Scientist: The target is deoxyribose-phosphate aldolase from Desulfuromonadales. Its site combines a patch near the N-terminus with neighboring strands and glycine-containing loops.

The target sequence is MTSPAPFIDHTLLQAVATTADIHRLCEEAVEYGFAAVCIPPVYVTQAADLLYGSGVAVATVVGFPLGYQPPAQKAAEAAAAVSAGAGEIDMVIHLGAVREGRFDAVTEEIRQVVRAARGAVVKVIIECCYLGDDQKRTLVDCVVAGGAAYVKTSTGFGSGGATLDDVRLLVTAAAGRIQVKAAGGIRDWSACQPLLAAGATRIGTSAGIAIVAGWQASLGGCQ

The starting design, an 89-residue minibinder, is MSRRERARRRRVRIFRRRFRLFVKRELRQFNGLYPEPTVEQLEIFKRFIRDYLQGFADMNDEQVEPVDEVLEEFERELDRRIEEAKRRE

Predicted complex (target, then binder):
């Protein structure tokens, strides 16, 4: 009956997000005890100031959402984000390289971002909705070799989001070497609970409050 | 102490804080998933934290000291928990 709050990256990545929206997001993350906020890079300094000393991490995105920036540019994005106060980086891989079977190139771009992040946590988005199962398994190995902490299922902007089958596959392939973040389409506790039970340890969602409310309601049902 | 050495010490303190926050957060998540963890679960988690943080020390000499300090703290706690779990098993 463990609260989902410590597993949640409270997310606002809509193009129209404003400074007022970020302020409210940060207040909510502190109130609910979420693991992190995940926000547009232009708002990292604001979030870092608001969340200083709170225990809530500032996460942002790199190469997001399409992943086709050159590796040096993704590294520069990561360095800039960390300089601005980000403690966590969600980067997107080059999916075209995956389609061509160039997995060493994917490992190397991950390694460049990890190096540029200078100790900040790196989570690697593989965009599962565009991948076959063997590609997902190979990419877990790339994430491990690249030195990142997490493989993450989805940007939330692709053709599909987190699925239970994908989380199970990634957790099994990771075999404890890295952690799994599920994201994309997770709107309530009934969607969130199976993903955590399957072994995801971070949930990227804009619906963190609804998820906590649903969990609280489930306690009254003695489940 | 020189200006350059003060700047270096400041960066080391930043790394130490960053790594401690990472471990604290990961431990909170682990405790939430496994209220009574098995020896195997504890060993896997211990190795994950070690391998991940050691990767940073391998990349940057300024991260060696804070990584060593944080791992010593963390592994001392995990070793205690592993011994407790062995007694339950």
């Amino acid at each position: 009956m463990t609260s989902p709050a410590p597993f949640i990256d409270h997310t606002l990545l809509q193009a129209v997000a404003t400074t007022a929206d970020i302020h409210r997001l940060c207040e909510e993350a502190v109130e609910y005890g979420f693991a992190a906020v995940c926000i547009p890079p232009v708002y990292v300094t604001q979030a870092a100031d608001l969340l200083y000393g709170s225990g809530v991490a500032v996460a942002t995105v790199v190469g997001f959402p399409l992943g086709y920036q050159p590796p040096a540019q993704k590294a520069a994005e990561a360095a800039a984000a960390v300089s601005a106060g980000a403690g966590e980086i969600d980067m997107v891989i080059h999916l075209g390289a995956v389609r061509e079977g160039r997995f060493d190139a994917v490992t190397e771009e991950i390694r460049q971002v990890v190096r540029a992040a200078r100790g900040a946590v790196v989570k690697v988005i593989i965009e599962c909705c565009y991948l076959g199962d063997d590609q997902k398994r190979t990419l877990v190995d790339c994430v491990v070799a690249g030195g990142a902490a997490y493989v993450k299922t989805s940007t939330g902007f692709g053709s599909g989001g987190a699925t239970l089958d994908d989380v199970r596959l990634l957790v099994t392939a990771a075999a404890g070497r890295i952690q799994v973040k599920a994201a994309g389409g997770i709107r309530d506790w009934s969607a969130c609970q199976p993903l955590l039970a399957a072994g995801a340890t971070r949930i990227g969602t804009s619906a963190g409050i609804a998820i906590v409310a649903g969990w609280q309601a489930s306690l009254g049902g003695c489940q | 102490m020189s200006r350059r050495e003060r700047a270096r010490r400041r960066r080391v303190r930043i790394f130490r804080r960053r790594f401690r926050l990472f471990v604290k957060r990961e431990l909170r998540q682990f405790n939430g998933l496994y209220p009574e963890p098995t020896v195997e679960q504890l060993e896997i988690f211990k190795r994950f934290i070690r391998d991940y943080l050691q990767g940073f020390a391998d990349m940057n000499d300024e991260q060696v000291e804070p990584v060593d300090e944080v791992l010593e703290e963390f592994e001392r706690e995990l070793d205690r928990r592993i011994e407790e779990a062995k007694r339950r098993e």

Colleague: The binder meets that site with its first two helices. Every structure and binding outcome here comes from computation, with nothing measured.

Scientist: Binder Val70, in helix 3, has no steady contact with the target. If the Val70Ile candidate were built, would it bind better than the start?

Colleague: Probably not; it is predicted to fall far short, so the start remains the parent, the design we build on. The candidate has no reliable placement on the target. An extra methyl group might disturb the binder's own packing, but the contacts don't explain the result.

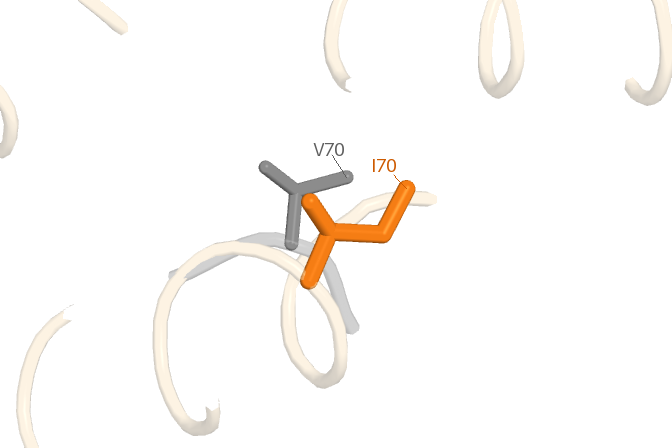
Val70Ile is overlaid on the parent's pose, with the old side chain gray, the new one orange, and no target residue near enough to appear in blue. Throughout, dashed lines are the polar contacts of just the one model drawn; the text goes by what most predictions agree on, which may be fewer bonds.

Scientist: In helix 2, Ile44 rests on target Gly176, and Phe48 on target Arg177, Ile178 and Gln179. What is your best estimate of how Ile44Arg+Phe48Ile affects binding?

Colleague: It weakens it greatly, by this estimate, and no convincing complex emerges. Losing the ring could leave that loop poorly covered, or the long, charged arginine could fit badly. The pair doesn't separate those effects.

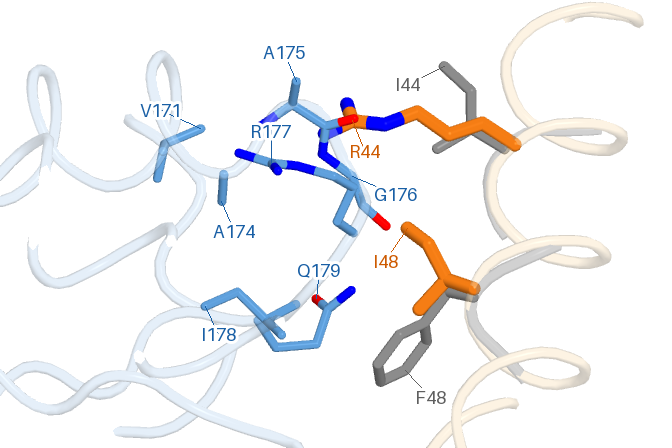
Ile44Arg+Phe48Ile is overlaid on the parent's pose beside target Gly176, Arg177, Ile178 and Gln179.

Scientist: Gln29 in helix 1 touches target Phe7 and hydrogen-bonds to Tyr150, Arg202 and the Thr201 backbone. Tell me plainly whether Gln29Ile helps or harms binding.

Colleague: It helps, in the prediction, and this becomes the parent. Ile29 gives up those hydrogen bonds and sits against target Phe7 and Thr201, while binder Arg28 gains a hydrogen bond to the target's Gly33 backbone. Burying an amide means stripping away its water, so a nonpolar side chain may be the better bargain beside Phe7.

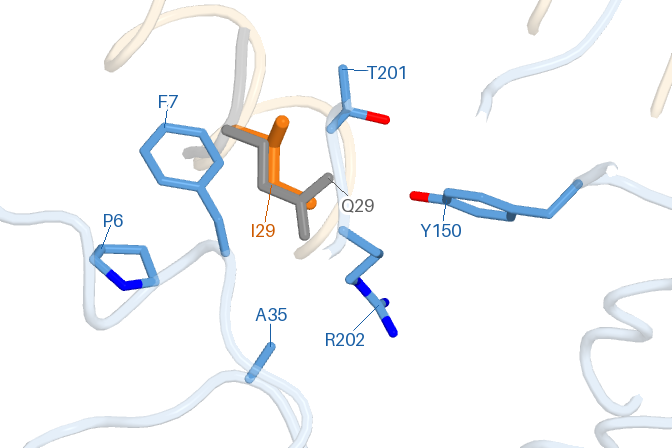
Gln29Ile is shown with target Phe7, Tyr150, Thr201 and Arg202.

Scientist: Phe56 in helix 2 lies against target Val114 and Gly119. Would a Phe56Trp candidate beat the parent?

Colleague: Probably not; its predicted binding is far poorer, with no dependable docking arrangement. The larger indole may not fit where phenylalanine lies close to the target's glycine loop.

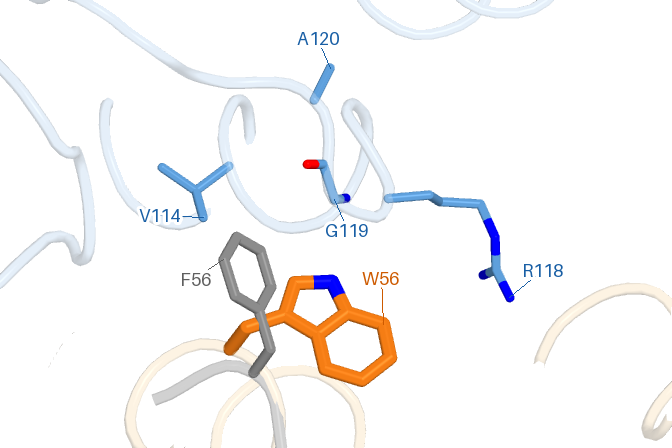
Phe56Trp is shown with target Val114, Arg118, Gly119 and Ala120.

Scientist: Arg25 in helix 1 hydrogen-bonds to the target's Gly55 backbone, touches Ala57 and forms a salt bridge with Glu88, though it lies near the like-charged Arg202. Binder Phe48 covers target Arg177 through Gln179. Would you estimate that Arg25Val+Phe48Ser strengthens, weakens or preserves binding?

Colleague: It weakens it sharply, by this estimate. Val25 touches only target Ala35, and Ser48 makes no lasting contact. Binder Glu26, Ile44 and Tyr52 also lose their packing against target Tyr150, Gly176 and Ala148, respectively. Shortening a side chain on each helix seems to loosen the whole face, though neither replacement can be blamed alone.

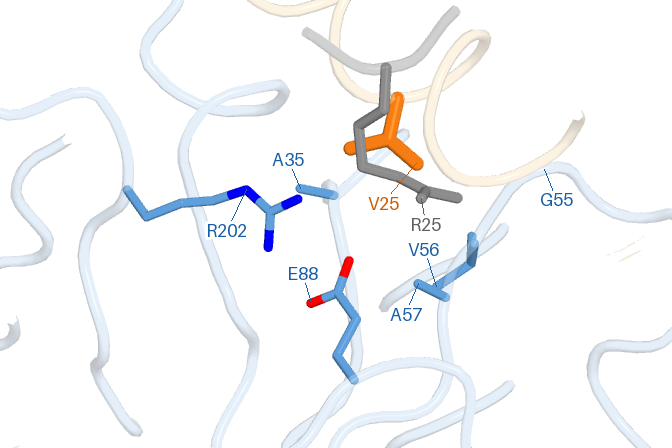
Arg25Val is shown with target Ala35, Gly55, Ala57, Glu88 and Arg202.

Scientist: Phe48Met alone replaces the binder's ring over target Arg177, Ile178 and Gln179. Plainly, does it help or harm?

Colleague: It harms predicted binding badly, and the binder's position becomes uncertain. Methionine is nonpolar but flexible and has no flat face, which suggests that hydrophobicity alone isn't enough here.

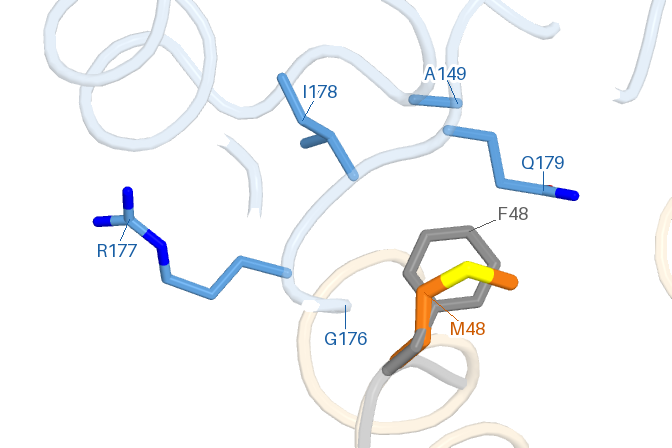
Phe48Met is shown with target Ala149 and Gly176 through Gln179.

Scientist: Gly32 in helix 1 only grazes target Thr2 and Phe7. Assuming Gly32Ala were built, would it outdo the parent at binding?

Colleague: Most likely, yes; the prediction is better, and it is carried forward with Gln29Ile. Ala32 presses against target Phe7, and its backbone hydrogen-bonds to Thr2. The methyl group probably fills a small gap, and alanine may also steady the helix.

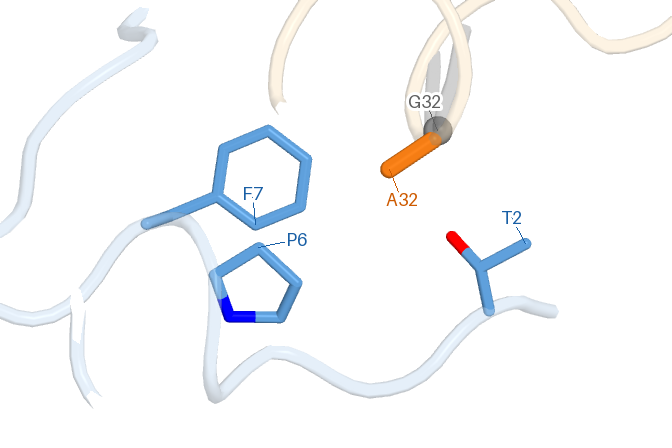
Gly32Ala is shown with target Thr2, Pro6 and Phe7.

Scientist: Binder Phe48 still lies across target Arg177, Ile178 and Gln179. What is your best estimate for Phe48Trp?

Colleague: It preserves binding, by this estimate, so the parent stays. Trp48 contacts target Arg177 and Gln179, trading the Ile178 contact for a hydrogen bond to the Arg177 backbone. Binder Arg25 also picks up target Ala35. Another broad aromatic face apparently does the same job.

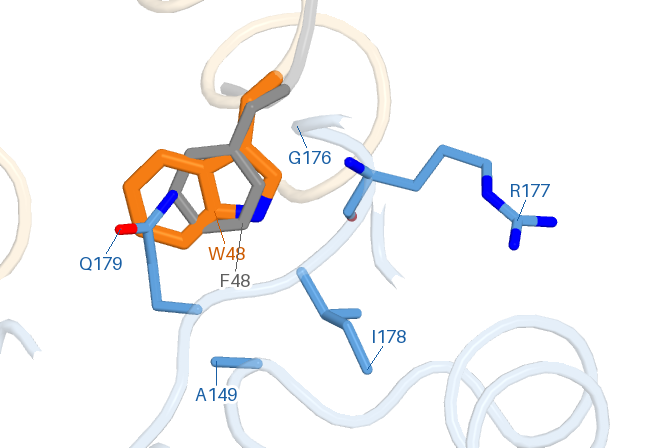
Phe48Trp is shown with target Arg177, Ile178 and Gln179.

Scientist: Arg18 in helix 1 hydrogen-bonds to the target's Arg118 backbone and leans on Gly119. Tell me whether Arg18Glu helps or harms.

Colleague: It is predicted to harm binding severely, leaving no trustworthy bound arrangement. A negative charge might look attractive near target Arg118, but the original bond is to the backbone. Arginine can donate a hydrogen bond to a carbonyl oxygen and glutamate cannot, which probably matters more.

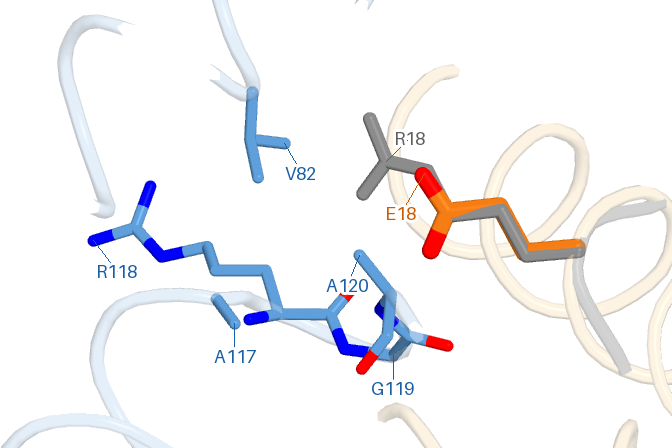
Arg18Glu is overlaid on the parent's pose near target Ala117, Arg118 and Gly119.

Scientist: Leu33 in helix 1 touches target Phe7, and Ile44 in helix 2 touches target Gly176. Would Leu33Met+Ile44Thr, if built, beat the parent?

Colleague: Most likely, yes; it is predicted to bind better and becomes the new parent. Met33 reaches target Thr201 as well as Phe7, and Thr44 keeps the Gly176 contact. Binder Met59 gains contact with target Arg115, while binder Glu26 loses a salt bridge to target Arg202. Methionine's reach may help, as may a smaller, more polar residue beside the loop, but neither is tried alone.

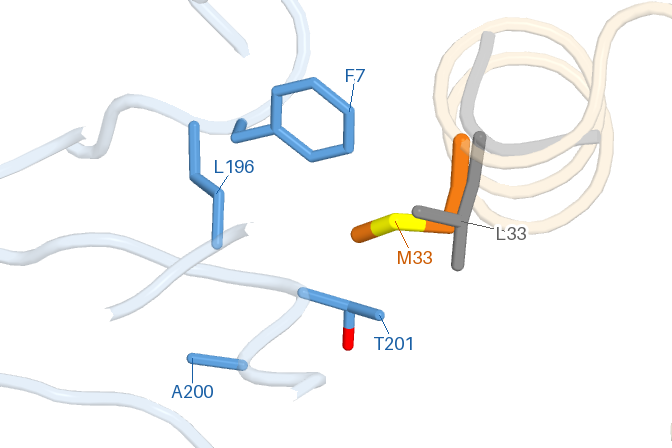
Leu33Met is shown with target Phe7, Leu196, Ala200 and Thr201.

Scientist: In helix 1, Glu26 both touches and hydrogen-bonds to target Tyr150, while Met33 spans target Phe7 and Thr201. Do you expect Glu26Asp+Met33Tyr to strengthen, weaken or preserve binding?

Colleague: It weakens it a great deal, by this estimate, and the complex is no longer well defined. Aspartate may be too short to reach Tyr150, or tyrosine too bulky beside Phe7, or both.

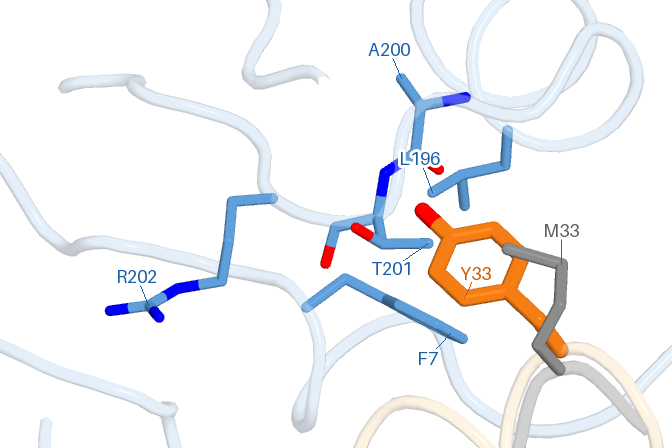
Met33Tyr is overlaid on the parent's pose near target Phe7, Leu196, Thr201 and Arg202.

Scientist: Along helix 2, Phe48 covers target Arg177 through Gln179, and Tyr52 covers target Ala148 and Ala149. Put plainly, does Phe48Pro+Tyr52Val help or harm?

Colleague: It harms modelled binding greatly, with no credible placement. Two rings disappear together, and proline tends to disrupt a helix, so both packing and shape could suffer.

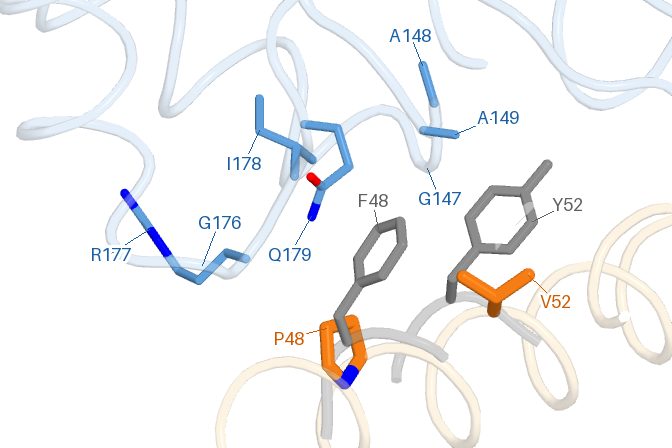
Phe48Pro+Tyr52Val is overlaid on the parent's pose near target Ala148, Ala149 and Arg177 through Gln179.

Scientist: With Met33 and Thr44 in the parent, Phe48 keeps those same target neighbors. Would Phe48Trp bind better in this setting?

Colleague: Probably not; they are predicted to be about even, and Phe48 stays. Trp48 again meets target Arg177 and Gln179 and hydrogen-bonds to the Arg177 backbone. Binder Arg25 gains packing against target Ala35, and binder Glu26 regains its salt bridge with target Arg202. Added contacts need not improve a prediction.

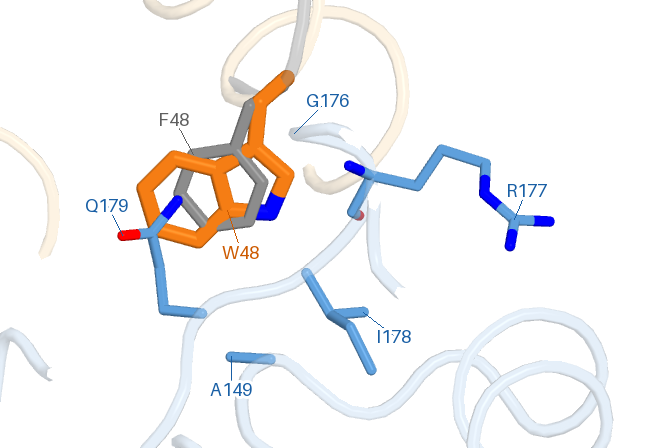
Phe48Trp is shown with target Ala149 and Gly176 through Gln179.

Scientist: Phe48His changes that same binder ring over target Arg177, Ile178 and Gln179. How do you estimate binding responds?

Colleague: It weakens by a wide margin, on this estimate. His48 hydrogen-bonds to the target's Gly176 and Arg177 backbones but packs against only Ile178, and binder Met33 loses target Thr201. Polar bonds apparently cannot stand in for a larger, more hydrophobic ring.

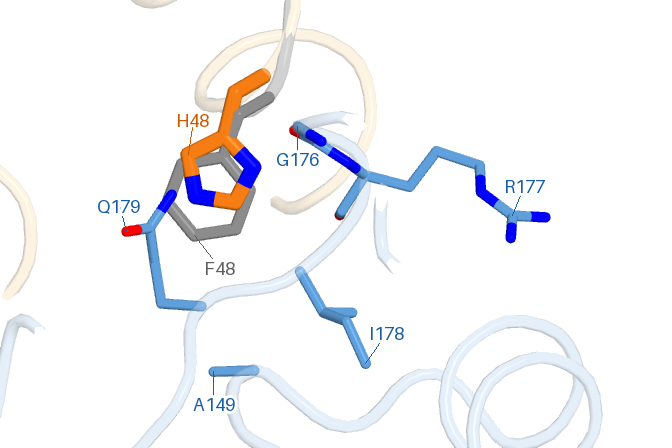
Phe48His is shown with target Gly176, Arg177, Ile178 and Gln179.

Scientist: Met59 in helix 2 rests on target Val114 and Arg115. Tell me plainly whether Met59Gly helps or harms.

Colleague: Neither, really, in the prediction, so the parent is kept. Gly59 has no steady target contact, which suggests that this edge of the interface contributes little.

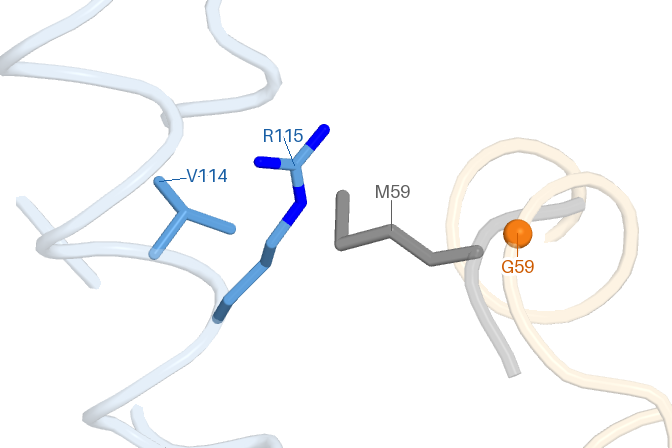
Met59Gly is shown with target Val114 and Arg115.

Scientist: Which design comes out best overall?

Colleague: The one carrying Gln29Ile+Gly32Ala+Leu33Met+Ile44Thr. It is predicted to bind far better than the start, with a confidently modelled interface.

Its sequence is MSRRERARRRRVRIFRRRFRLFVKRELRIFNAMYPEPTVEQLETFKRFIRDYLQGFADMNDEQVEPVDEVLEEFERELDRRIEEAKRRE

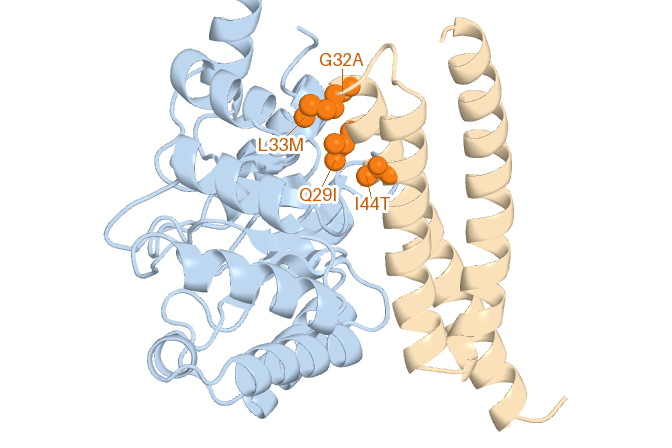
The final complex shows the target in pale blue and the binder in pale orange, with side chains that differ from the start as orange spheres.

Scientist: What does this target want from a binder?

Colleague: The predictions favor nonpolar packing around target Phe7 and Thr201, supplied by binder Ile29, a small Ala32 and Met33, although Met33 is supported only together with Thr44. They favor a large aromatic ring at binder position 48, either phenylalanine or tryptophan, but phenylalanine over tryptophan at 56. Binder Arg18 appears valuable as a hydrogen-bond donor to the target's backbone. Keeping binder Arg25, Glu26 and Tyr52 looks prudent, though that evidence comes from paired replacements, while Met59 seems dispensable.

They disfavor methionine or histidine at binder position 48, glutamate at 18, and even isoleucine at 70, away from the interface. Hydrogen bonds gained at the expense of nonpolar packing look like a poor trade on this surface.